The site on this TIR domain-containing protein, from an unclassified Clostridium, mixes exposed tyrosines with lysines, amides and open loop backbone. An antibody Fv has to cover the rings while supplying partners for the polar groups it takes away from water.

Target: MIDIFLSYSSYDKFNINIMDDNLSPLSSKYNIWYYDQNSKITMEEVLEKLNYTDLFILVVSNYSLNSKYVQKEIDHAIQLTKEGQIRGLYSILIDKSIDISSDDRLPNYLKEKIFSVNSSVEISKIIEWIARDY

Starting Fv: VH: QVQLVQSGAEVKKPGASVKVSCKASGYSFLDLVIHWVRQAPGQRLEWMGWITADDGGTKYSQKFQGRVTITRDTSASTAYMELSSLRSEDTAVYYCAGFSSLEDLENTFAYWGQGTLVTVSS VL: DIQMTQSPSTLSASVGDRVTITCRASQSIDDDLAWYQQKPGKAPKLLIYDASTLYSGVPSRFSGSGSGTEFTLTISSLQPDDFATYYCQQGHSEPFTFGQGTKVEIK

In silico complex, binder last:
């Protein structure tokens, strides 16, 4: 069973609540971890989760790209990918106002495999699509 | 730059509801995350919840879940907080406060309304 | 819930004094701490965020330090405008919580 780290901002909670409803059927196939804002875990504990991650999937918005925690997760995931531990890095763009190609907050490693969505229902389908190749 | 202007003071009886408005001026209402925070007389500030102005997503403090409703009207650049089933311990100054999604100020209150005193007395 | 405890609760000082206020979190909040100034009848005003970053327009006599569970706000040379109540706030985990406040009074 592959381990998926879903990186997102809690201010995109509306989209994540919908993904929780749609992600439940996937839990028998995939271990999907995402941060719960009510959790009291530290950044050290979050980075430890990344050490066991097969797929890193970023939900891209102005909220996530301006989050210091998401940026630290991105930096660590890229390092783990360079070391061969993380097998894939993916971006799901939920804010169409963001021009991915010109946005310096997003590293080039996360500009290579991008999906765009029109609705939150598409997010879970994209996760399943990505994960079936692993 | 961003100014938050709240509705005026209110006096309510126990069991009633109150709805406080928070109008943003300047531009970028749709970029705002607006939180609601209250301060009872002589007490510390207490977080109640937030709304994202662009899509209307909300999160409520578990203490207030079921009694608080946060909404917004994008055409009026205004957020609202409604607190129902009021009790005397709900007497407080209610603030809207927040930050812009375009700033590196996550979970920090850079902008504050002037406050709205809600008094709950029989 | 993460409890925020400030000390002292009240502090008497003179203009020109160096003032130090501490804030303790009941568990680690990394550097997710903000400091606010509040004067009577007014909304709080952001001074410091991310434990040590000075907010735009705030005088440089204000500084913050700390991480984990222990944090400090320092006013290097107290001015007349600085007599107020100061609050720390954690932004690490919901519910976001505030300290009980430190009132800085004229000696």
């Amino acid at each position: 069973m592959i381990d998926i780290f879903l990186s997102y901002s809690s201010y995109d909670k509306f989209n994540i609540n919908i993904m929780d409803d749609n992600l439940s059927p996937l839990s028998s196939k995939y271990n999907i971890w995402y941060y719960d804002q009510n959790s009291k875990i530290t950044m050290e504990e979050v980075l430890e989760k990344l050490n066991y991650t097969d797929l890193f999937i970023l939900v891209v918005s102005n909220y996530s790209l301006n989050s210091k925690y998401v940026q630290k997760e991105i930096d660590h995931a890229i390092q783990l990918t360079k070391e061969g531990q993380i097998r894939g890095l993916y971006s799901i763009l939920i804010d169409k106002s963001i021009d991915i190609s010109s946005d310096d907050r997003l590293p080039n490693y996360l500009k290579e495999k991008i999906f765009s969505v029109n609705s939150s229902v598409e997010i879970s389908k994209i996760i399943e699509w990505i994960a079936r190749d692993y | 730059q961003v100014q938050l202007v709240q509705s005026g003071a209110e006096v309510k009886k126990p069991g009633a509801s109150v709805k406080v408005s928070c109008k943003a001026s300047g531009y970028s209402f749709l970029d705002l995350v607006i939180h609601w925070v209250r301060q009872a007389p002589g007490q510390r500030l207490e977080w109640m919840g937030w709304i994202t102005a662009d899509d209307g997503g909300t999160k409520y403090s578990q203490k207030f879940q079921g009694r608080v409703t946060i909404t917004r009207d994008t055409s009026a650049s205004t957020a609202y907080m409604e607190l129902s089933s009021l009790r005397s311990e709900d007497t407080a100054v209610y603030y809207c406060a927040g930050f812009s999604s375009l700033e590196d100020l996550e979970n920090t209150f850079a902008y504050w309304g002037q406050g709205t005193l809600v008094t709950v007395s029989s | 819930d993460i409890q925020m405890t400030q000390s002292p609760s009240t502090l008497s000082a003179s203009v020109g004094d160096r003032v130090t206020i501490t804030c303790r979190a009941s568990q680690s909040i990394d550097d997710d701490l903000a400091w606010y100034q509040q004067k009577p009848g007014k909304a709080p005003k952001l001074l410091i965020y991310d434990a040590s970053t000075l907010y735009s327009g705030v005088p440089s006599r204000f500084s913050g330090s700390g991480s984990g569970t222990e944090f400090t706000l320092t006013i290097s040379s107290l001015q007349p405008d600085d007599f107020a109540t100061y609050y720390c706030q954690q932004g690490h985990s919901e519910p976001f919580t505030f300290g009980q406040g430190t009132k800085v009074e004229i000696k």

All structures and outcomes here are computed from models of the interface, with nothing measured. Numbering runs sequentially along each chain. Antibody residues are marked heavy or light, and unmarked residues are the target's. Each mutant is built on and compared with the reference, the best design so far.

## Mutant 1

Heavy F99Q+L102M changes two CDR-H3 residues, which rest against Tyr11 and Asn62 respectively. Predicted binding is sharply reduced, and no reliable pose emerges. Polar glutamine may be a poor cover for Tyr11, though the methionine could also be responsible.

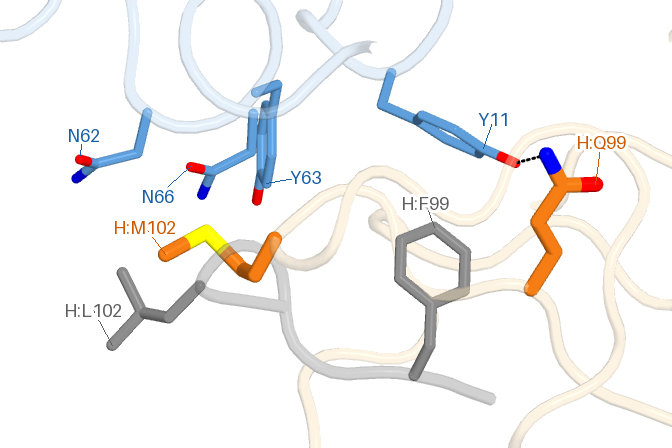
Heavy F99Q+L102M near Tyr11, Asn62 and Tyr63, with old side chains gray, new ones orange and target residues blue. Each close-up shows one of several predicted models, with close polar atoms joined by dashes; the description keeps to bonds found in a majority of the models.

## Mutant 2

This one combines heavy T52S with light D30E+S93T. Heavy Thr52 contacts Tyr11 and Tyr63, light Asp30 hydrogen-bonds to Tyr69 and the Met43 backbone, and light Ser93 to the backbone of residues 37–39. The predicted loss is large. Without a trustworthy pose, I can only suspect that these conservative swaps disturb closely fitted contacts.

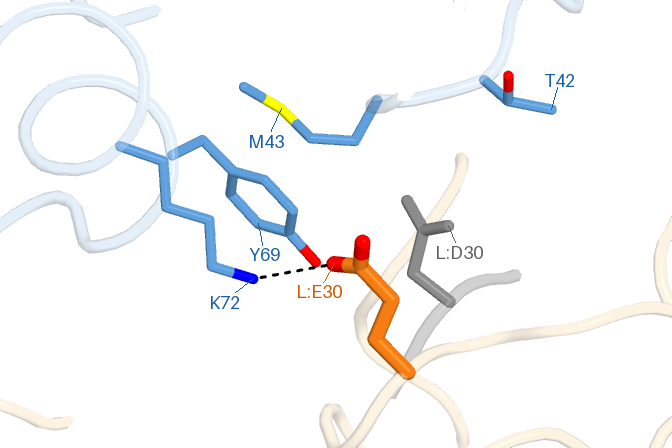
Light D30E beside Thr42, Met43 and Tyr69.

## Mutant 3

Heavy V33Y+F99L replaces two residues lying against Tyr11, with the valine also touching Tyr63. Predicted binding falls steeply, and the model cannot settle on a complex. A tyrosine may crowd the space valine fills, but its effect is not separable from leucine's.

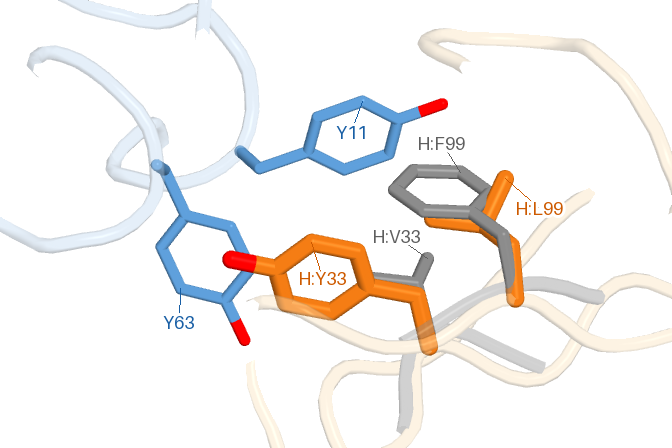
Heavy V33Y+F99L laid onto the reference pose, near Tyr11 and Tyr63.

## Mutant 4

Heavy D55N neutralizes a CDR-H2 residue that only grazes Phe14. Predicted binding is improved, and this becomes the reference. The asparagine merely brushes Tyr11, so contacts explain little. Removing a negative charge near Asp12 may help.

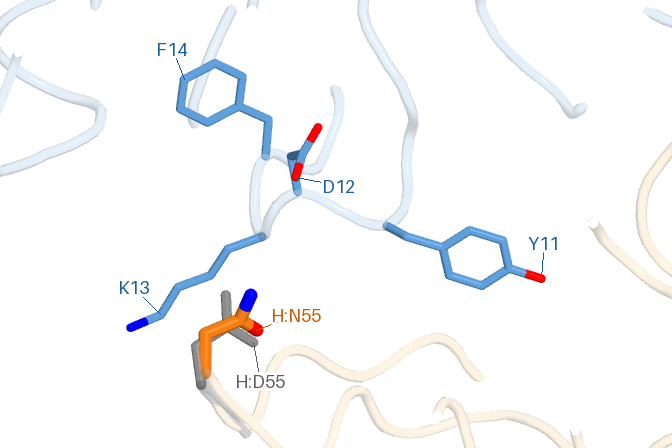
Heavy D55N beside Tyr11, Asp12, Lys13 and Phe14.

## Mutant 5

Heavy S101D alters a serine that sits against Tyr63 and hydrogen-bonds through its backbone to Asn66. The result is a large predicted loss, with no dependable pose. A carboxylate pressed against that ring would probably shed water without finding a compensating partner.

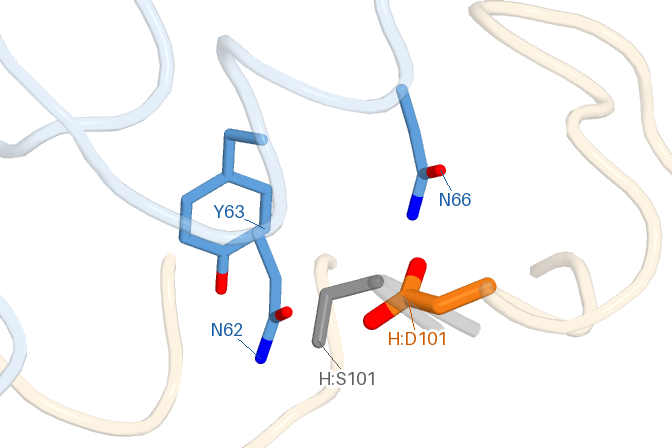
Heavy S101D laid onto the reference pose, near Asn62, Tyr63 and Asn66.

## Mutant 6

Heavy T52I+S101Y comes with light Q27E. Both original heavy residues touch Tyr63, the threonine also meets Tyr11, and light Gln27 lies along Lys40. Predicted binding is reduced. Light Glu27 gains a salt bridge to Lys40, but heavy Tyr101 lacks the backbone bond to Asn66, and heavy His35 loses its bond to Tyr11. The added bulk may shift the heavy chain.

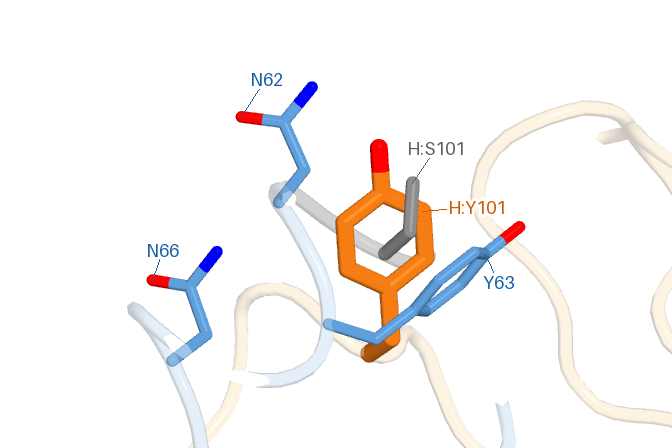
Heavy S101Y beside Asn62, Tyr63 and Asn66.

## Mutant 7

In heavy L32I+S101A+N107W, the outgoing leucine skims Tyr63, the serine contacts Tyr63 and Asn66, and the asparagine hydrogen-bonds to Tyr11. Predicted binding is essentially unchanged, so the reference stays. Heavy Ala101 keeps both serine contacts, suggesting the hydroxyl is dispensable. Heavy Trp107 trades the hydrogen bond for packing against Ser10, Tyr11 and Gln37, while heavy Ile32 makes no lasting contact.

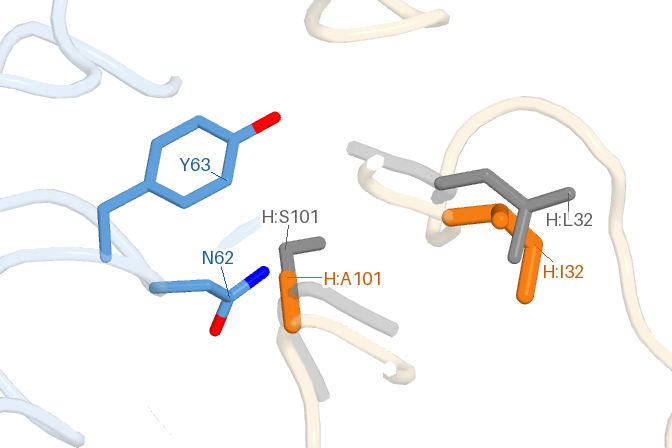
Heavy L32I+S101A near Asn62 and Tyr63.

## Mutant 8

Heavy S101A+D104F pairs the same serine substitution with replacement of an aspartate that hardly reaches Asn66. This gives a predicted gain, and both mutations carry forward. Heavy Phe104 lies across Asn66, Ser67 and Gln71, while heavy Ala101 preserves the serine's contacts. The ring's extra buried surface is a plausible cause, although it is not tested alone.

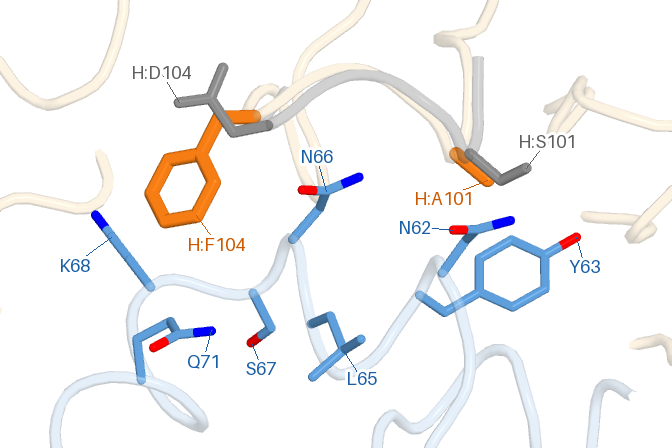
Heavy S101A+D104F near Tyr63, Asn66, Ser67 and Gln71.

## Mutant 9

Heavy G57A plus light D31N changes a glycine at the fringe of Phe14 and an aspartate salt-bridged to Lys68. Predicted binding drops. Light Asn31 offers Lys68 only a neutral hydrogen bond, and heavy Ala57 scarcely reaches Tyr11 and Lys13. Either the lost charge or the lost glycine flexibility could matter.

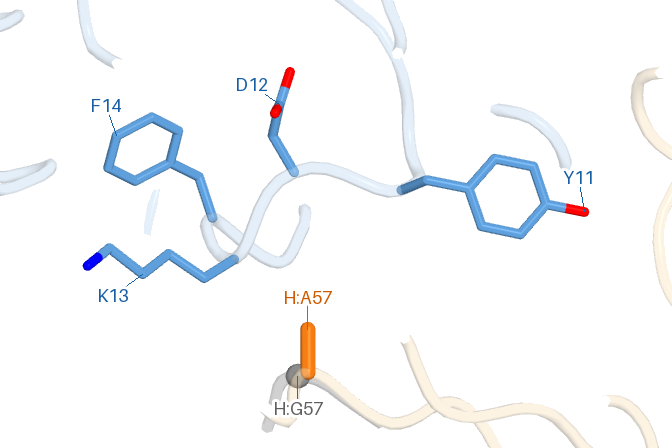
Heavy G57A beside Tyr11, Lys13 and Phe14.

## Mutant 10

Heavy D54Q joins light H92A+E94D. Heavy Asp54 hydrogen-bonds to Tyr63. Light His92 bonds to Tyr35, Ile41 and Tyr69, and light Glu94 pairs backbone to backbone with Gln37. The outcome is a predicted loss. All three replacements make only glancing contact, so the missing hydrogen bonds are the likely cost.

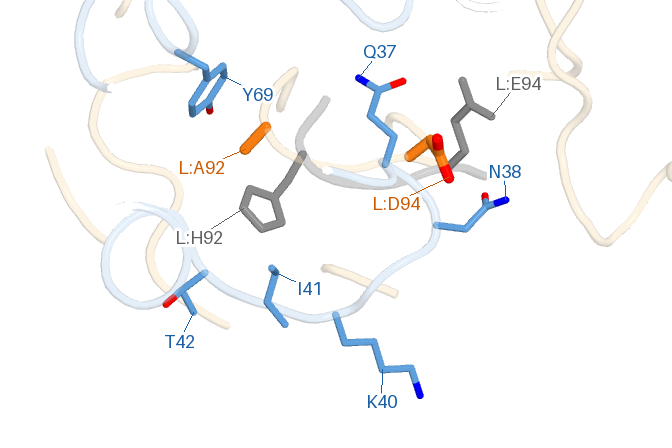
Light H92A+E94D near Gln37, Lys40, Ile41 and Tyr69.

## Mutant 11

Heavy F99I accompanies light E94A+F96W. Heavy Phe99 rests on Tyr11, light Glu94 holds Gln37, and light Phe96 is just within reach of both. Predicted binding is greatly improved, making this the reference.

Light Ala94 keeps the Gln37 backbone bond and adds one to Asn38. Light Trp96 and heavy Trp50 now pack against Gln37, with heavy Trp50 also hydrogen-bonding to it. Heavy Ile99 hardly meets Tyr11, heavy Thr52 bonds to the Tyr11 backbone, and heavy Asp54 lets go of Tyr63. The interface seems to settle around Gln37, though no single mutation can be credited.

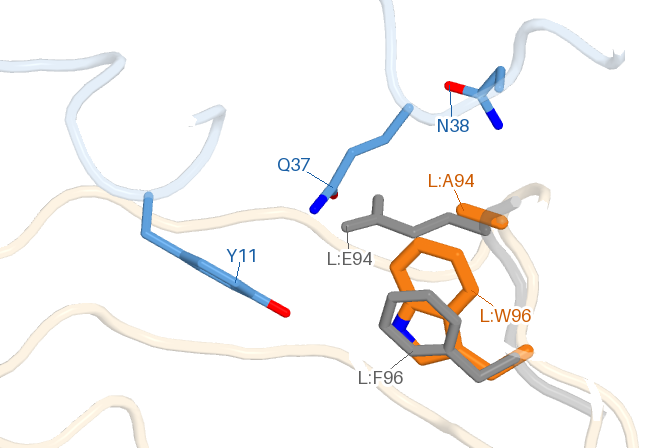
Light E94A+F96W near Tyr11, Gln37 and Asn38.

## Mutant 12

Next is heavy E106D with light D30Q. Heavy Glu106 spans Ser67 to Tyr69, bonding to Ser67 and the Lys68 backbone, while light Asp30 contacts Thr42 and the Met43 backbone. Predicted binding is reduced. Light Gln30 keeps its backbone bond and adds one to Tyr69. Heavy Asp106 loses the Lys68 bond and Tyr69 contact, perhaps because it is too short.

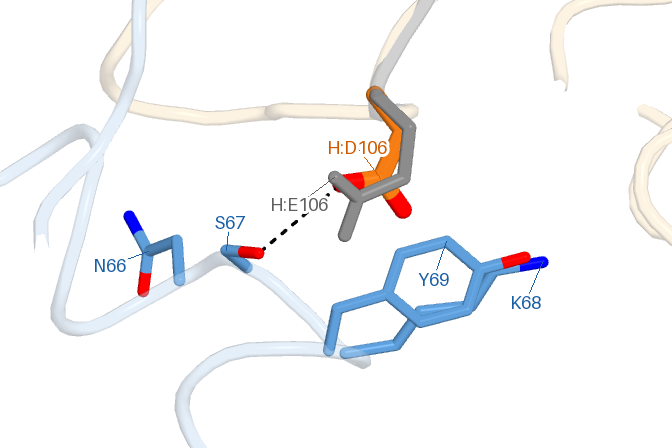
Heavy E106D beside Ser67, Lys68 and Tyr69.

## Mutant 13

Heavy F104S is combined with light S28Q+D50E. Heavy Phe104 now covers Tyr11, Tyr63, Asn66 and Ser67, light Ser28 grazes Thr42, and light Asp50 pairs with Lys68. A predicted loss follows. Light Glu50 retains the salt bridge and light Gln28 rests on Thr42, but heavy Ser104 manages only a bond to the Asn66 backbone. Lost aromatic packing is the likeliest explanation.

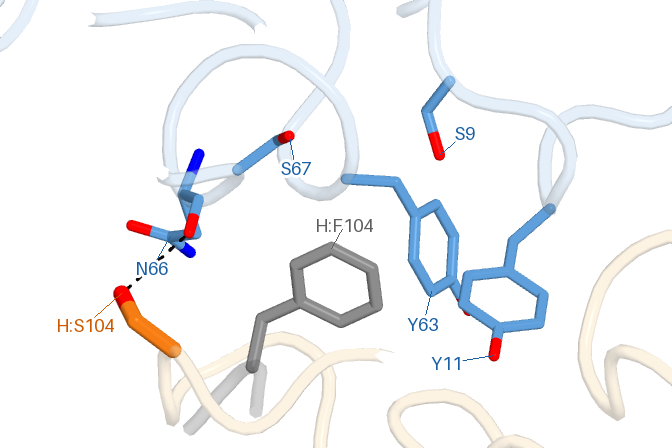
Heavy F104S near Tyr11, Tyr63, Asn66 and Ser67.

## Mutant 14

Heavy A101S+F104R plus light W96L changes both CDR-H3 residues on Tyr63 and Asn66, along with the light-chain ring on Gln37. Predicted binding is much reduced. Heavy Ser101 matches alanine's contacts, but heavy Arg104 retains only Asn66. Light Leu96 makes no persistent contact, and heavy Trp50 loses its Gln37 bond. Two separate patches appear to loosen together.

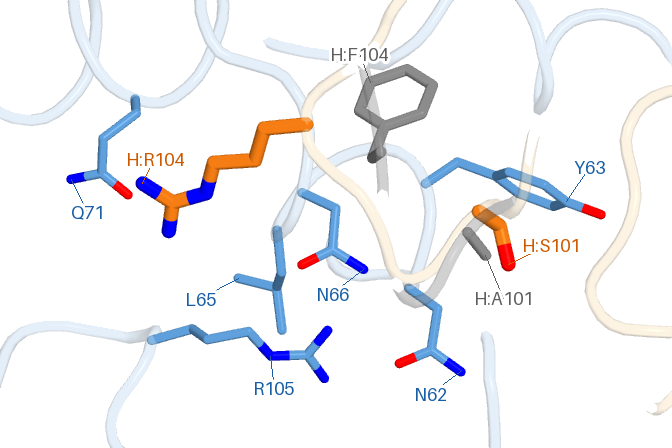
Heavy A101S+F104R near Tyr63, Asn66 and Arg105, with the old binder laid onto the new pose.

## Mutant 15

Heavy L32P+I99Y comes with light D30H. The heavy residues lightly touch Tyr63 and Tyr11 respectively, and light Asp30 bonds to the Met43 backbone. The predicted loss is severe. Heavy Pro32 and heavy Tyr99 both pack against those tyrosines, yet heavy Trp50 releases Gln37, and light His30 switches to Glu44. The new contacts may come at the expense of the overall fit.

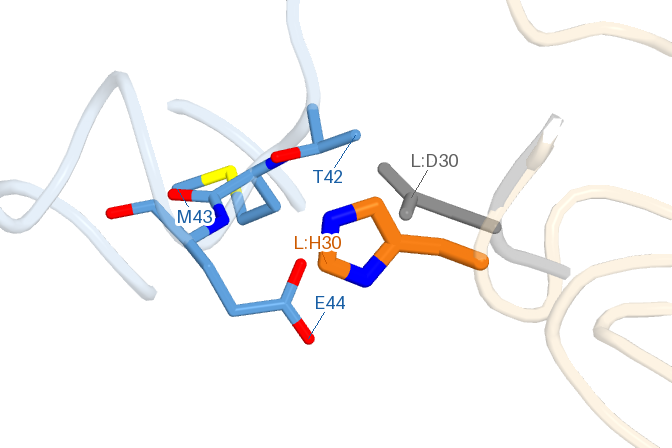
Light D30H beside Thr42, Met43 and Glu44.

## Mutant 16

Light D32G removes a side chain that salt-bridges Lys68 and hydrogen-bonds to Tyr69. Predicted binding stays about level, and the reference is kept. Glycine only brushes Tyr69, so the tolerance is surprising. Light Asp31 and light Asp50 may already satisfy Lys68.

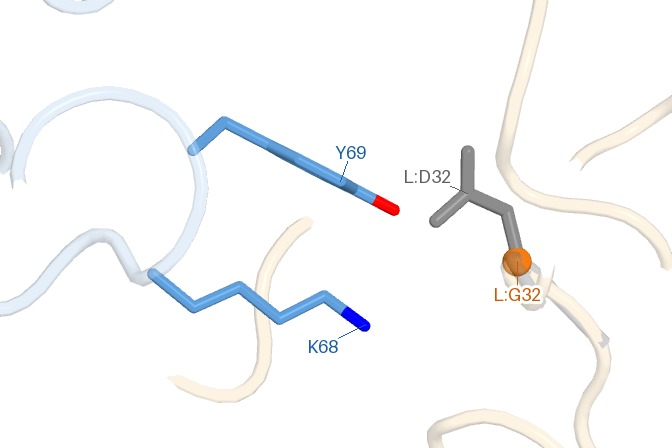
Light D32G beside Lys68 and Tyr69.

## The resulting design

The best design is mutant 11, carrying heavy D55N+F99I+S101A+D104F and light E94A+F96W. Its modelled interface is confident, and its predicted binding is far better than the starting Fv's.

Final Fv: VH: QVQLVQSGAEVKKPGASVKVSCKASGYSFLDLVIHWVRQAPGQRLEWMGWITADNGGTKYSQKFQGRVTITRDTSASTAYMELSSLRSEDTAVYYCAGISALEFLENTFAYWGQGTLVTVSS VL: DIQMTQSPSTLSASVGDRVTITCRASQSIDDDLAWYQQKPGKAPKLLIYDASTLYSGVPSRFSGSGSGTEFTLTISSLQPDDFATYYCQQGHSAPWTFGQGTKVEIK

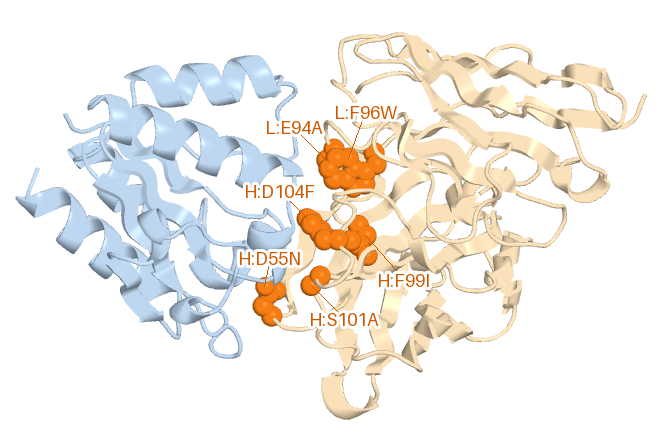
The whole final complex, target pale blue and binder pale orange, with side chains that differ from the start as orange spheres.

## What this target wants

Around Tyr11, Tyr63 and Asn66, the predictions favor a small, uncharged residue at heavy 101, an aromatic ring at heavy 104 and neutral asparagine at heavy 55. Heavy Val33, His35 and Thr52 complete this patch, with isoleucine at heavy 99 in the best combination.

Along Gln37 to Ile41, they favor tryptophans at heavy 50 and light 96, with light His92, Ser93 and Ala94 bonding to the target's backbone. Near Lys68, the preferred designs keep the long heavy Glu106 and acids at light 31 and 50, while light Asp32 is dispensable on its own. Light Asp30 holds the Met43 backbone.

Avoid aspartate at heavy 101. Be wary too of bulk at heavy 33 or 101, polar replacements for heavy Phe104 and changes to light Asp30, although those warnings rest on combined mutations.